# Supplementary Note: Mutational Analysis of a Three-Helix Minibinder Against a Bacteroides Response Regulator

## Target surface and starting design

The surface covered by the binder is a shallow patch formed by one helix of the target and, beside it, a short loop leading into a second helix. It is mixed in character: small residues and leucines lie next to tyrosines and charged side chains. The target is a response regulator transcription factor from Bacteroides, possibly only one domain of it. Response regulators are bacterial signalling proteins, commonly switched by phosphorylation.

The binder is a 66-residue minibinder with three helices. Every structure and every outcome below was computed from predicted models; none was measured, and whether any design really binds is unknown.

Target sequence: MKILVIEDELATVRGSFELANLYAFDGNLQITFVVKSQDVNFQHMNEYAVVFVDISLANNSQMDGFSIMKKIHDEQPDILNKTIILTGNNKIEEKLQDQDVDFQKIKIVYKPASYKTIASVIKEKTERH

Starting binder sequence: SEEERELEDSRAVSIIYELVKKYKYRGGYEEPLVEALRREGIKRPRYIVRKYRRLIEKFVREARAQ

Here is the predicted structure of the unmutated complex.
Amino acid sequence: MKILVIEDELATVRGSFELANLYAFDGNLQITFVVKSQDVNFQHMNEYAVVFVDISLANNSQMDGFSIMKKIHDEQPDILNKTIILTGNNKIEEKLQDQDVDFQKIKIVYKPASYKTIASVIKEKTERH
Amino acid sequence: SEEERELEDSRAVSIIYELVKKYKYRGGYEEPLVEALRREGIKRPRYIVRKYRRLIEKFVREARAQ
Repeated sequence: MKILVIEDELATVRGSFELANLYAFDGNLQITFVVKSQDVNFQHMNEYAVVFVDISLANNSQMDGFSIMKKIHDEQPDILNKTIILTGNNKIEEKLQDQDVDFQKIKIVYKPASYKTIASVIKEKTERH
Repeated sequence: SEEERELEDSRAVSIIYELVKKYKYRGGYEEPLVEALRREGIKRPRYIVRKYRRLIEKFVREARAQ
């Protein structure tokens, strides 16, 4: 099972994903971490069972997380069903209301996230097929 | 608390991954990782390194293959 994580500060999240894989998935997840928006392969996003998008991508990215979410919505809306927002910003719900697209149905995971939280949301997205 | 321990373990694993990626530890990883975790304020760093030994060995194999 392939997982995509778009996050510029990997030191804040990698441990939680690695421990979730170890404890809940027997090490069987194939997790790809992408630090910059320009390194995201949008044409192959359907290969991932779950996609985590950090809304607050750093200045080194050409697109912020909102722009990534809008591109997914506009070009590959089926992927939104397996997309999870990853954020440290407690005002994220307010900022989501400012978007032209209703992202309020998308699952939000707040950083720092425990490995149990990461495992739970991956299972939630994948156990209905 | 259990949640605090889980978050500390996750932070320690992130630190371990970055250190292994950078240094590769071809001469052995346990003592340099223990010392680095201690400097980062991780409580019981040797316990952490031994608890996650199999995961760390996976990280080391991946880092040395590059």

In the starting model, helix 1 of the binder supplied most of the contacts. Its Glu2 and Glu6 formed salt bridges with target Lys116, and Glu6 also lay against target Tyr115. Leu7 packed on the target loop Pro112, Ala113 and Ser114. Ser10 and Val13 met target Gly15, with Ser16 and Leu19 on either side. Ser14 hydrogen-bonded to the backbone of target Ala11 and Gly15, and Tyr17 covered target Arg14. From helix 3, binder Tyr52 sat on target Leu19, Leu22 and Tyr23, with a hydrogen bond to Tyr23, while Phe59 packed on target Glu18.

Each design below was compared with the template, meaning the best design up to that point.

## E6Q + F59N

Both mutations replaced side chains in direct contact with the target. Glu6 on helix 1 packed on target Tyr115 and Lys116 and formed a salt bridge with the lysine; Phe59 on helix 3 packed on target Glu18.

The predicted effect was negative, and the template stayed as it was. Gln6 kept its packing and gained a hydrogen bond to target Ser114, but the salt bridge was gone. Asn59 had no steady contact, although binder Tyr17 now reached target Glu18. Losing the charge opposite Lys116 and the aromatic ring near Glu18 may both have contributed.

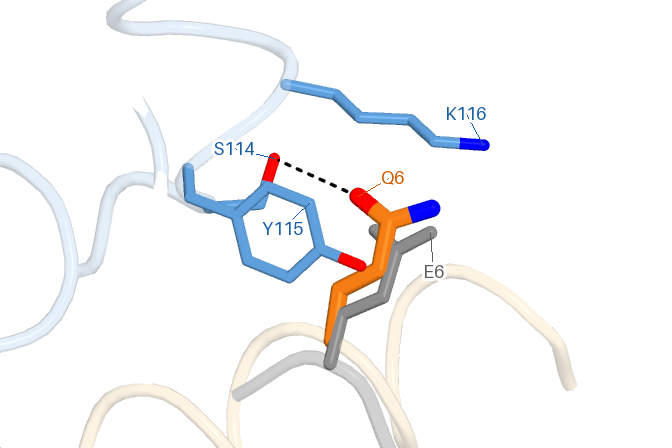
Close-up of E6Q with target residues Ser114, Tyr115 and Lys116; the old side chain is gray, the new one orange and the target blue. The close-ups each come from a single predicted structure, whose polar contacts are dashed; the discussion ignores those that don't recur across predictions.

## S10G + K58R

Ser10, in the middle of helix 1, packed on target Gly15 and Ser16 and hydrogen-bonded to Ser16. Lys58, on helix 3, made only marginal contact with target Glu18.

This time the predicted effect was positive, and both mutations entered the template. Gly10 made only slight contact with target Gly15, Ser16 and Leu19. Arg58 formed a salt bridge with target Glu18, and binder Glu6 gained a hydrogen bond to target Ser114. The new pairing of opposite charges is a plausible source of the gain, but the two mutations were not separated.

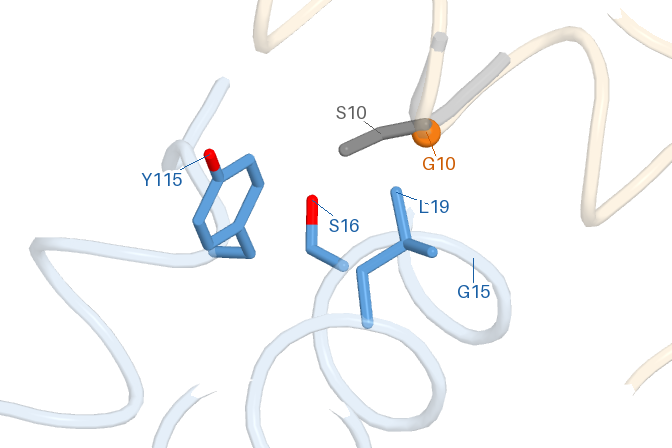
Close-up of S10G with target residues Gly15, Ser16, Leu19 and Tyr115.

## S14E + F59H

Ser14, one helical turn beyond position 10, packed on target Ala11 and hydrogen-bonded to the backbone of Ala11 and Gly15. Phe59 still packed on target Glu18.

For this pair the predicted effect was strongly negative, and the template was retained. The binder could not be placed on the target with confidence, so no new contacts can be described. Glutamate is much larger than serine, and its bulk may have suited the small residues at this spot poorly; F59H may also have contributed.

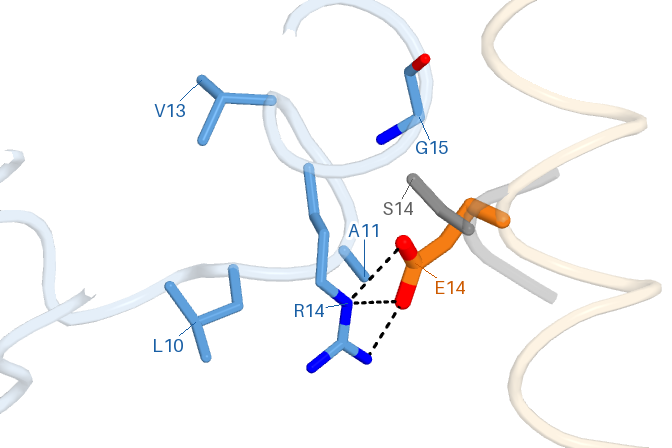
Close-up of S14E with target residues Leu10, Ala11, Val13, Arg14 and Gly15.

## L7Y + F59K

Leu7 on helix 1 packed on the target loop of Pro112, Ala113 and Ser114. Phe59 was the packing partner of target Glu18, and lysine offered a positive charge there instead.

A strongly negative predicted effect followed, and neither mutation was kept. The model gave no reliable placement of the binder. Tyrosine is bulkier and more polar than leucine, which may have disturbed the loop contact. The lysine's opposite charge to Glu18 evidently did not rescue the pair.

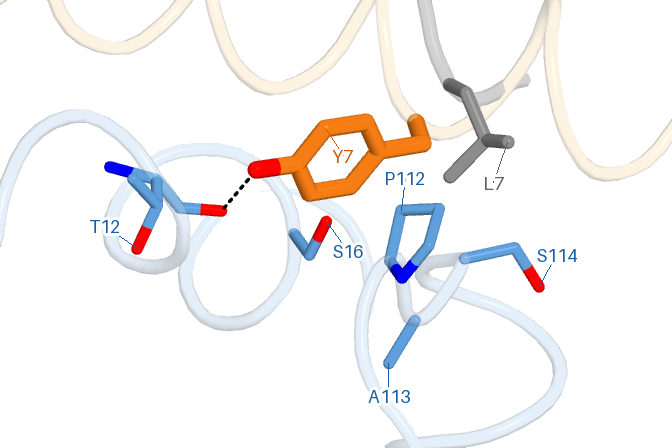
Close-up of L7Y with target residues Thr12, Ser16, Pro112, Ala113 and Ser114.

## L7E + Y17H

Leu7 was changed again, now to a charged residue, while it still packed on target Pro112, Ala113 and Ser114. Tyr17, near the end of helix 1, packed on target Arg14.

Again the predicted effect was strongly negative, and the template did not change. No dependable interface emerged from the model. A likely factor is the exchange of a nonpolar side chain for a charged one against the loop, though the loss of Tyr17 could have added to it.

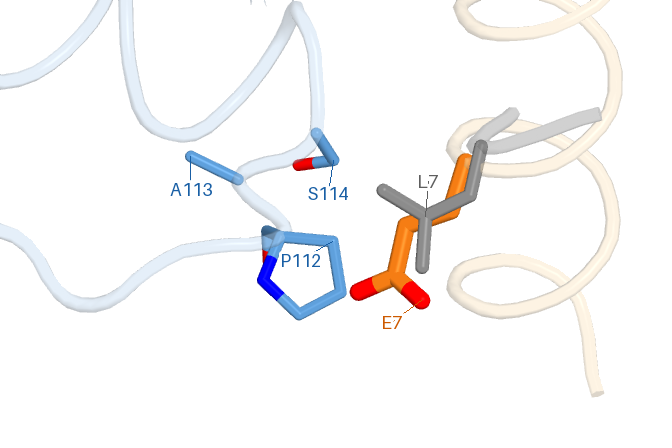
Close-up of L7E with target residues Pro112, Ala113 and Ser114.

## L7F + R58S

Phenylalanine kept position 7 nonpolar, where leucine had packed on target Pro112, Ala113 and Ser114. The partner mutation removed Arg58 and with it the salt bridge to target Glu18.

The template survived this comparison too: the predicted effect was strongly negative. As the binder was not placed confidently, its contacts cannot be read. Polarity cannot be the objection to phenylalanine, but its larger ring may be; the lost charge at position 58 is an equally open explanation.

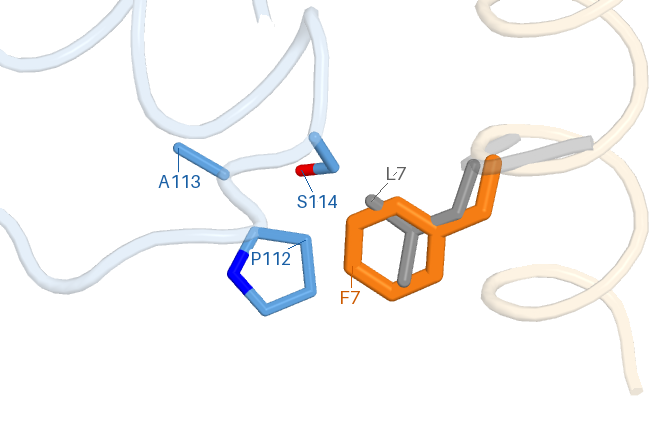
Close-up of L7F with target residues Pro112, Ala113 and Ser114.

## E2D + F59Y

Glu2, near the start of helix 1, formed a salt bridge with target Lys116. Aspartate carries the same charge on a shorter side chain. At position 59, tyrosine added a hydroxyl to the ring that packed on target Glu18.

The predicted effect was strongly negative, leaving the template in place. Asp2 had no steady contact with the target, Tyr59 made only slight contact with Glu18, and binder Tyr52 no longer packed on target Leu22. The shorter acid probably failed to reach Lys116, but the share due to each mutation is unknown.

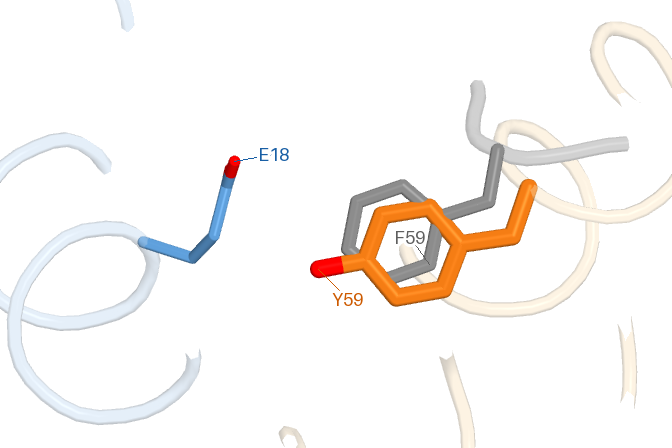
Close-up of F59Y with target residue Glu18.

## E6F + Y52L

Glu6 held a salt bridge with target Lys116, a hydrogen bond to Ser114 and packing on Tyr115 and Lys116. Tyr52 on helix 3 packed on target Leu19, Leu22 and Tyr23 and hydrogen-bonded to Tyr23.

With both replaced, the predicted effect was strongly negative, and the template was kept. No trustworthy placement resulted. Phenylalanine cannot pair with the lysine's charge, and leucine lacks the hydroxyl of tyrosine, so polar contacts were probably lost at both ends of the interface.

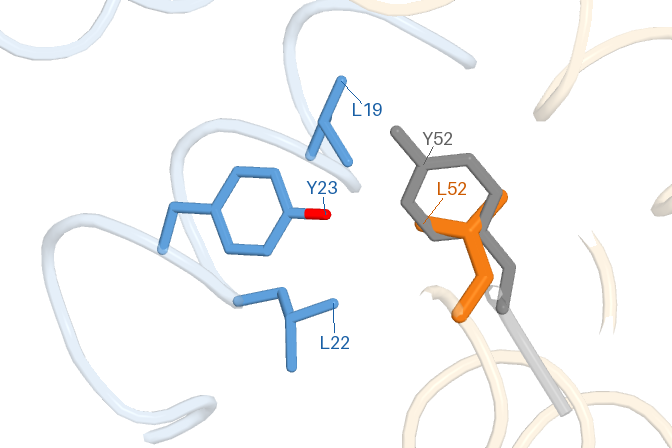
Close-up of Y52L with target residues Leu19, Leu22 and Tyr23.

## D9E + G10D

These neighbours lie on helix 1. Asp9 made slight contact with target Leu19, and Gly10 made similarly light contact with Gly15, Ser16 and Leu19.

The outcome was a strongly negative predicted effect, so the template stood. Glu9 behaved much as Asp9 had. Asp10 packed on target Gly15 and Ser16 and hydrogen-bonded to Ser16 and to the backbone of Tyr115. In exchange, Glu6 lost its hydrogen bond to Ser114 and its packing on Tyr115, and Leu7 lost its contact with Ala113. The extra charged side chain may have disturbed these neighbouring contacts.

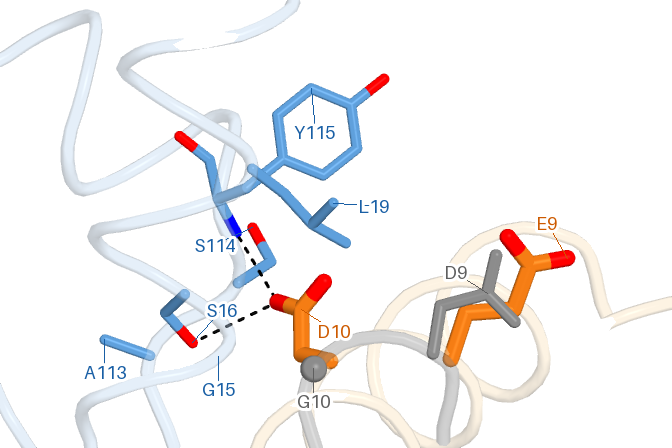
Close-up of D9E and G10D with target residues Gly15, Ser16, Leu19, Ala113, Ser114 and Tyr115.

## G10S + E35D

This design returned serine to position 10, where glycine only grazed target Gly15, Ser16 and Leu19. Glu35, on helix 2, had no steady contact with the target.

The predicted effect was negative, and glycine remained in the template. Ser10 recovered its packing on target Gly15 and Ser16 and its hydrogen bond to Ser16, while Asp35 stayed clear of the target. However, binder Glu6 lost its hydrogen bond to Ser114, and Tyr52 its packing on Leu22. The local polar gain apparently did not offset these losses.

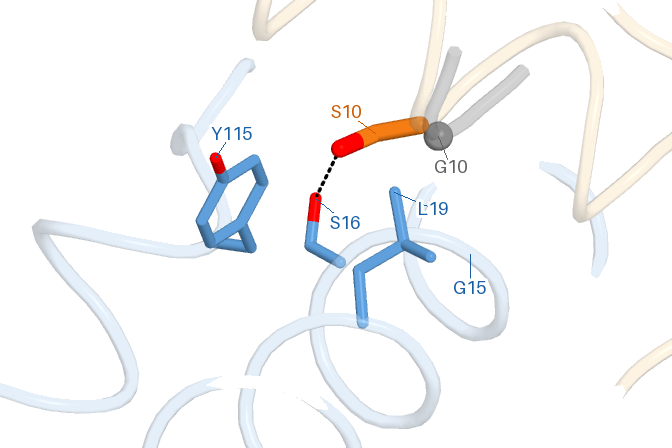
Close-up of G10S with target residues Gly15, Ser16, Leu19 and Tyr115.

## E6Q + F59I

Glutamine was tried again at position 6, where glutamate bonded to target Ser114 and Lys116 and packed on Tyr115 and Lys116. Isoleucine kept position 59 nonpolar but removed the ring packed on target Glu18.

The predicted effect was strongly negative; the template was unchanged. Gln6 preserved the hydrogen bond and packed on all three target residues, but its salt bridge disappeared, as did that of Glu2. Ile59 made no steady contact, and Tyr17 gained contacts with target Glu18. Weaker charge pairing with Lys116 is a reasonable partial explanation.

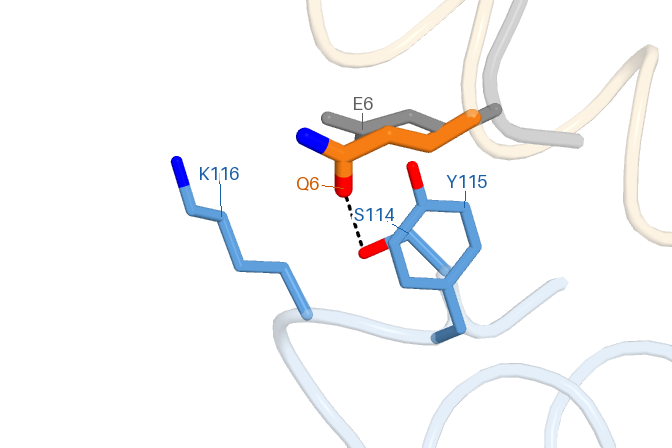
Close-up of E6Q with target residues Ser114, Tyr115 and Lys116.

## Y17F + F59Y

Here one hydroxyl was removed and another added. Tyr17 packed on target Arg14, and Phe59 on target Glu18.

The predicted effect was strongly negative, and the template was not altered. Yet Phe17 still packed on Arg14, and Tyr59 still packed on Glu18. The contacts do not explain the size of the drop.

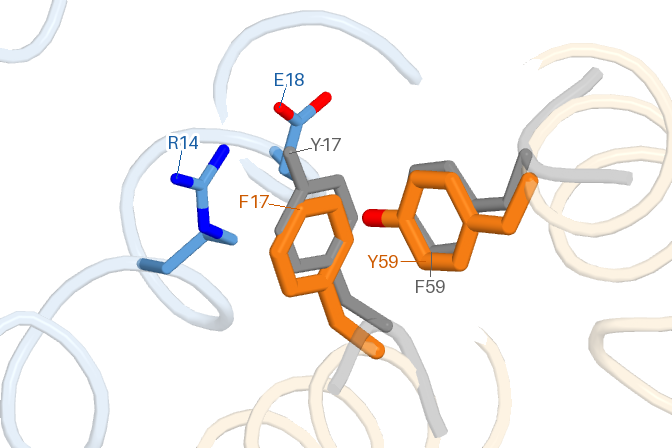
Close-up of Y17F and F59Y with target residues Arg14 and Glu18.

## S14R + F59R

Position 14 received a long, positively charged side chain in place of the serine that packed on target Ala11 and bonded to the backbone of Ala11 and Gly15. A second arginine replaced Phe59, the residue packed on target Glu18.

The template again remained, as the predicted effect was strongly negative. The binder had no confident placement. Glutamate and arginine have opposite charges, yet designs with either at position 14 fared badly, so size is the likelier shared problem, with the changes at 59 a confounder.

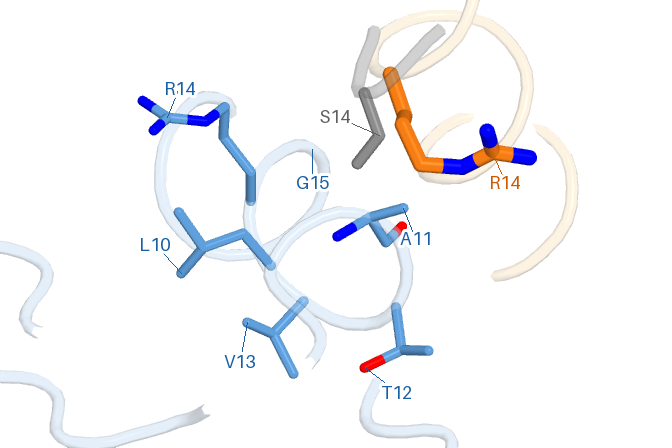
Close-up of S14R with target residues Leu10, Ala11, Thr12, Val13, Arg14 and Gly15.

## G10S + Y17F

Serine was tested once more at position 10, where glycine touched target Gly15, Ser16 and Leu19 lightly. Phenylalanine replaced Tyr17, which packed on target Arg14.

The predicted effect was negative, and neither mutation was adopted. Ser10 packed on Gly15 and Ser16 and hydrogen-bonded to Ser16, and Phe17 kept its place on Arg14. Glu6 lost its hydrogen bond to target Ser114. As before, the added serine contacts seem not to have compensated for changes nearby.

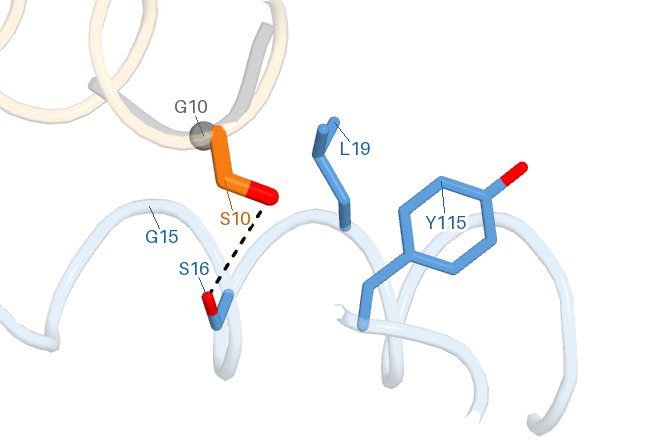
Close-up of G10S with target residues Gly15, Ser16, Leu19 and Tyr115.

## E6D + K21A

Glu6 contacted target Ser114, Tyr115 and Lys116 through a hydrogen bond, packing and a salt bridge. Lys21, toward the end of helix 1, had no steady contact with the target.

The predicted effect was positive, and both mutations joined the template. Asp6 retained the salt bridge with Lys116 and the packing on Tyr115, but not the hydrogen bond to Ser114 or the packing on Lys116. Ala21 remained free of the target. Keeping the negative charge fits the result, but the contacts do not show why the design improved, and K21A may have contributed.

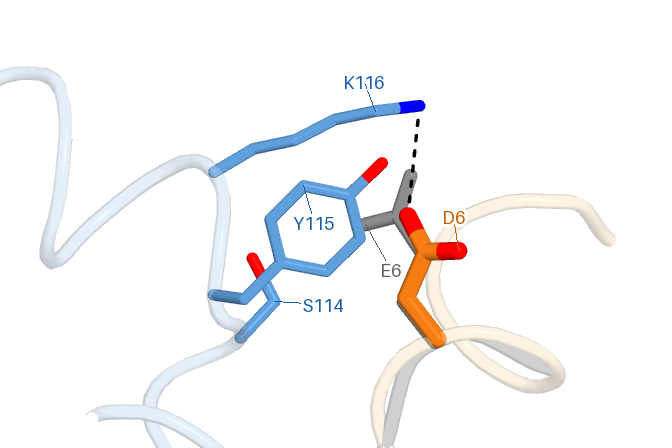
Close-up of E6D with target residues Ser114, Tyr115 and Lys116.

## D9E + V20A

Asp9 made slight contact with target Leu19, and Val20 had no steady contact with the target. Both lie on helix 1.

The predicted effect was neutral, and the template was left as it was. Glu9 touched Leu19 as lightly as before, and Ala20 also made no steady contact. Little change at the interface is consistent with little change in outcome.

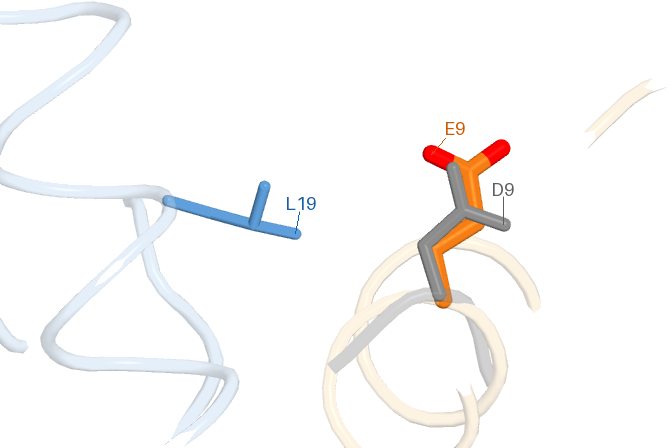
Close-up of D9E with target residue Leu19.

## D6L + R54I

Asp6 formed a salt bridge with target Lys116 and packed on Tyr115. Arg54, on helix 3, had no steady contact with the target.

The predicted effect was negative, and the template was kept. Leu6 packed on target Ser114, Tyr115 and Lys116, a broader contact than that of Asp6, but it could not pair with the lysine's charge. That loss is the likely reason, although R54I was not tested alone.

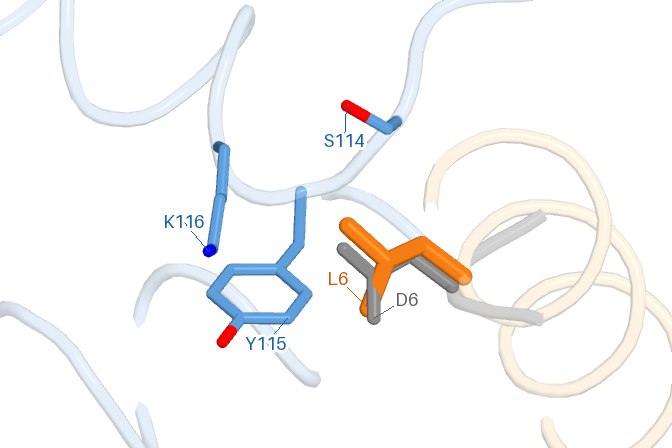
Close-up of D6L with target residues Ser114, Tyr115 and Lys116.

## Final design

The best design carried S10G, K58R, E6D and K21A. Relative to the starting design, the predicted effect of the four mutations together was strongly positive, and its modelled interface was confident.

Final binder sequence: SEEERDLEDGRAVSIIYELVAKYKYRGGYEEPLVEALRREGIKRPRYIVRKYRRLIERFVREARAQ

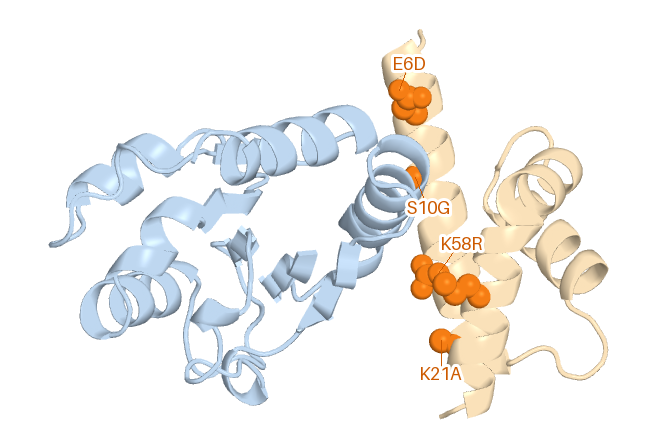
The whole final complex, with the target pale blue, the binder pale orange and the side chains that differ from the start shown as orange spheres.

## What this target wants from a binder

The predictions favored an acidic residue at binder position 6, facing target Lys116. Designs with glutamine, phenylalanine or leucine there all fell behind, even when packing was kept or broadened. Glu2 appeared to support the same lysine, and its shorter replacement lost contact.

At position 7 the predictions favored leucine against the Pro112–Ser114 loop; designs with larger aromatic or charged residues did poorly. Position 14 called for a small residue able to hydrogen-bond, as serine did with the backbone of Ala11 and Gly15, and long charged side chains were best avoided. Glycine was favored at position 10, where serine and aspartate added contacts without a predicted benefit.

On helix 3, the models supported tyrosine at 52 for target Leu19, Leu22 and Tyr23, arginine at 58 for Glu18, and phenylalanine at 59. Tyr17 over Arg14 was also best left alone. Val13, against target Gly15 and Leu19, was never varied. These lessons keep some doubt, because every mutation was tested with a partner, and Phe59 was often that partner. The broader lesson is that adding contacts was not enough: the predictions favored matched charges at the edges and well-fitted, modest side chains in the middle of helix 1.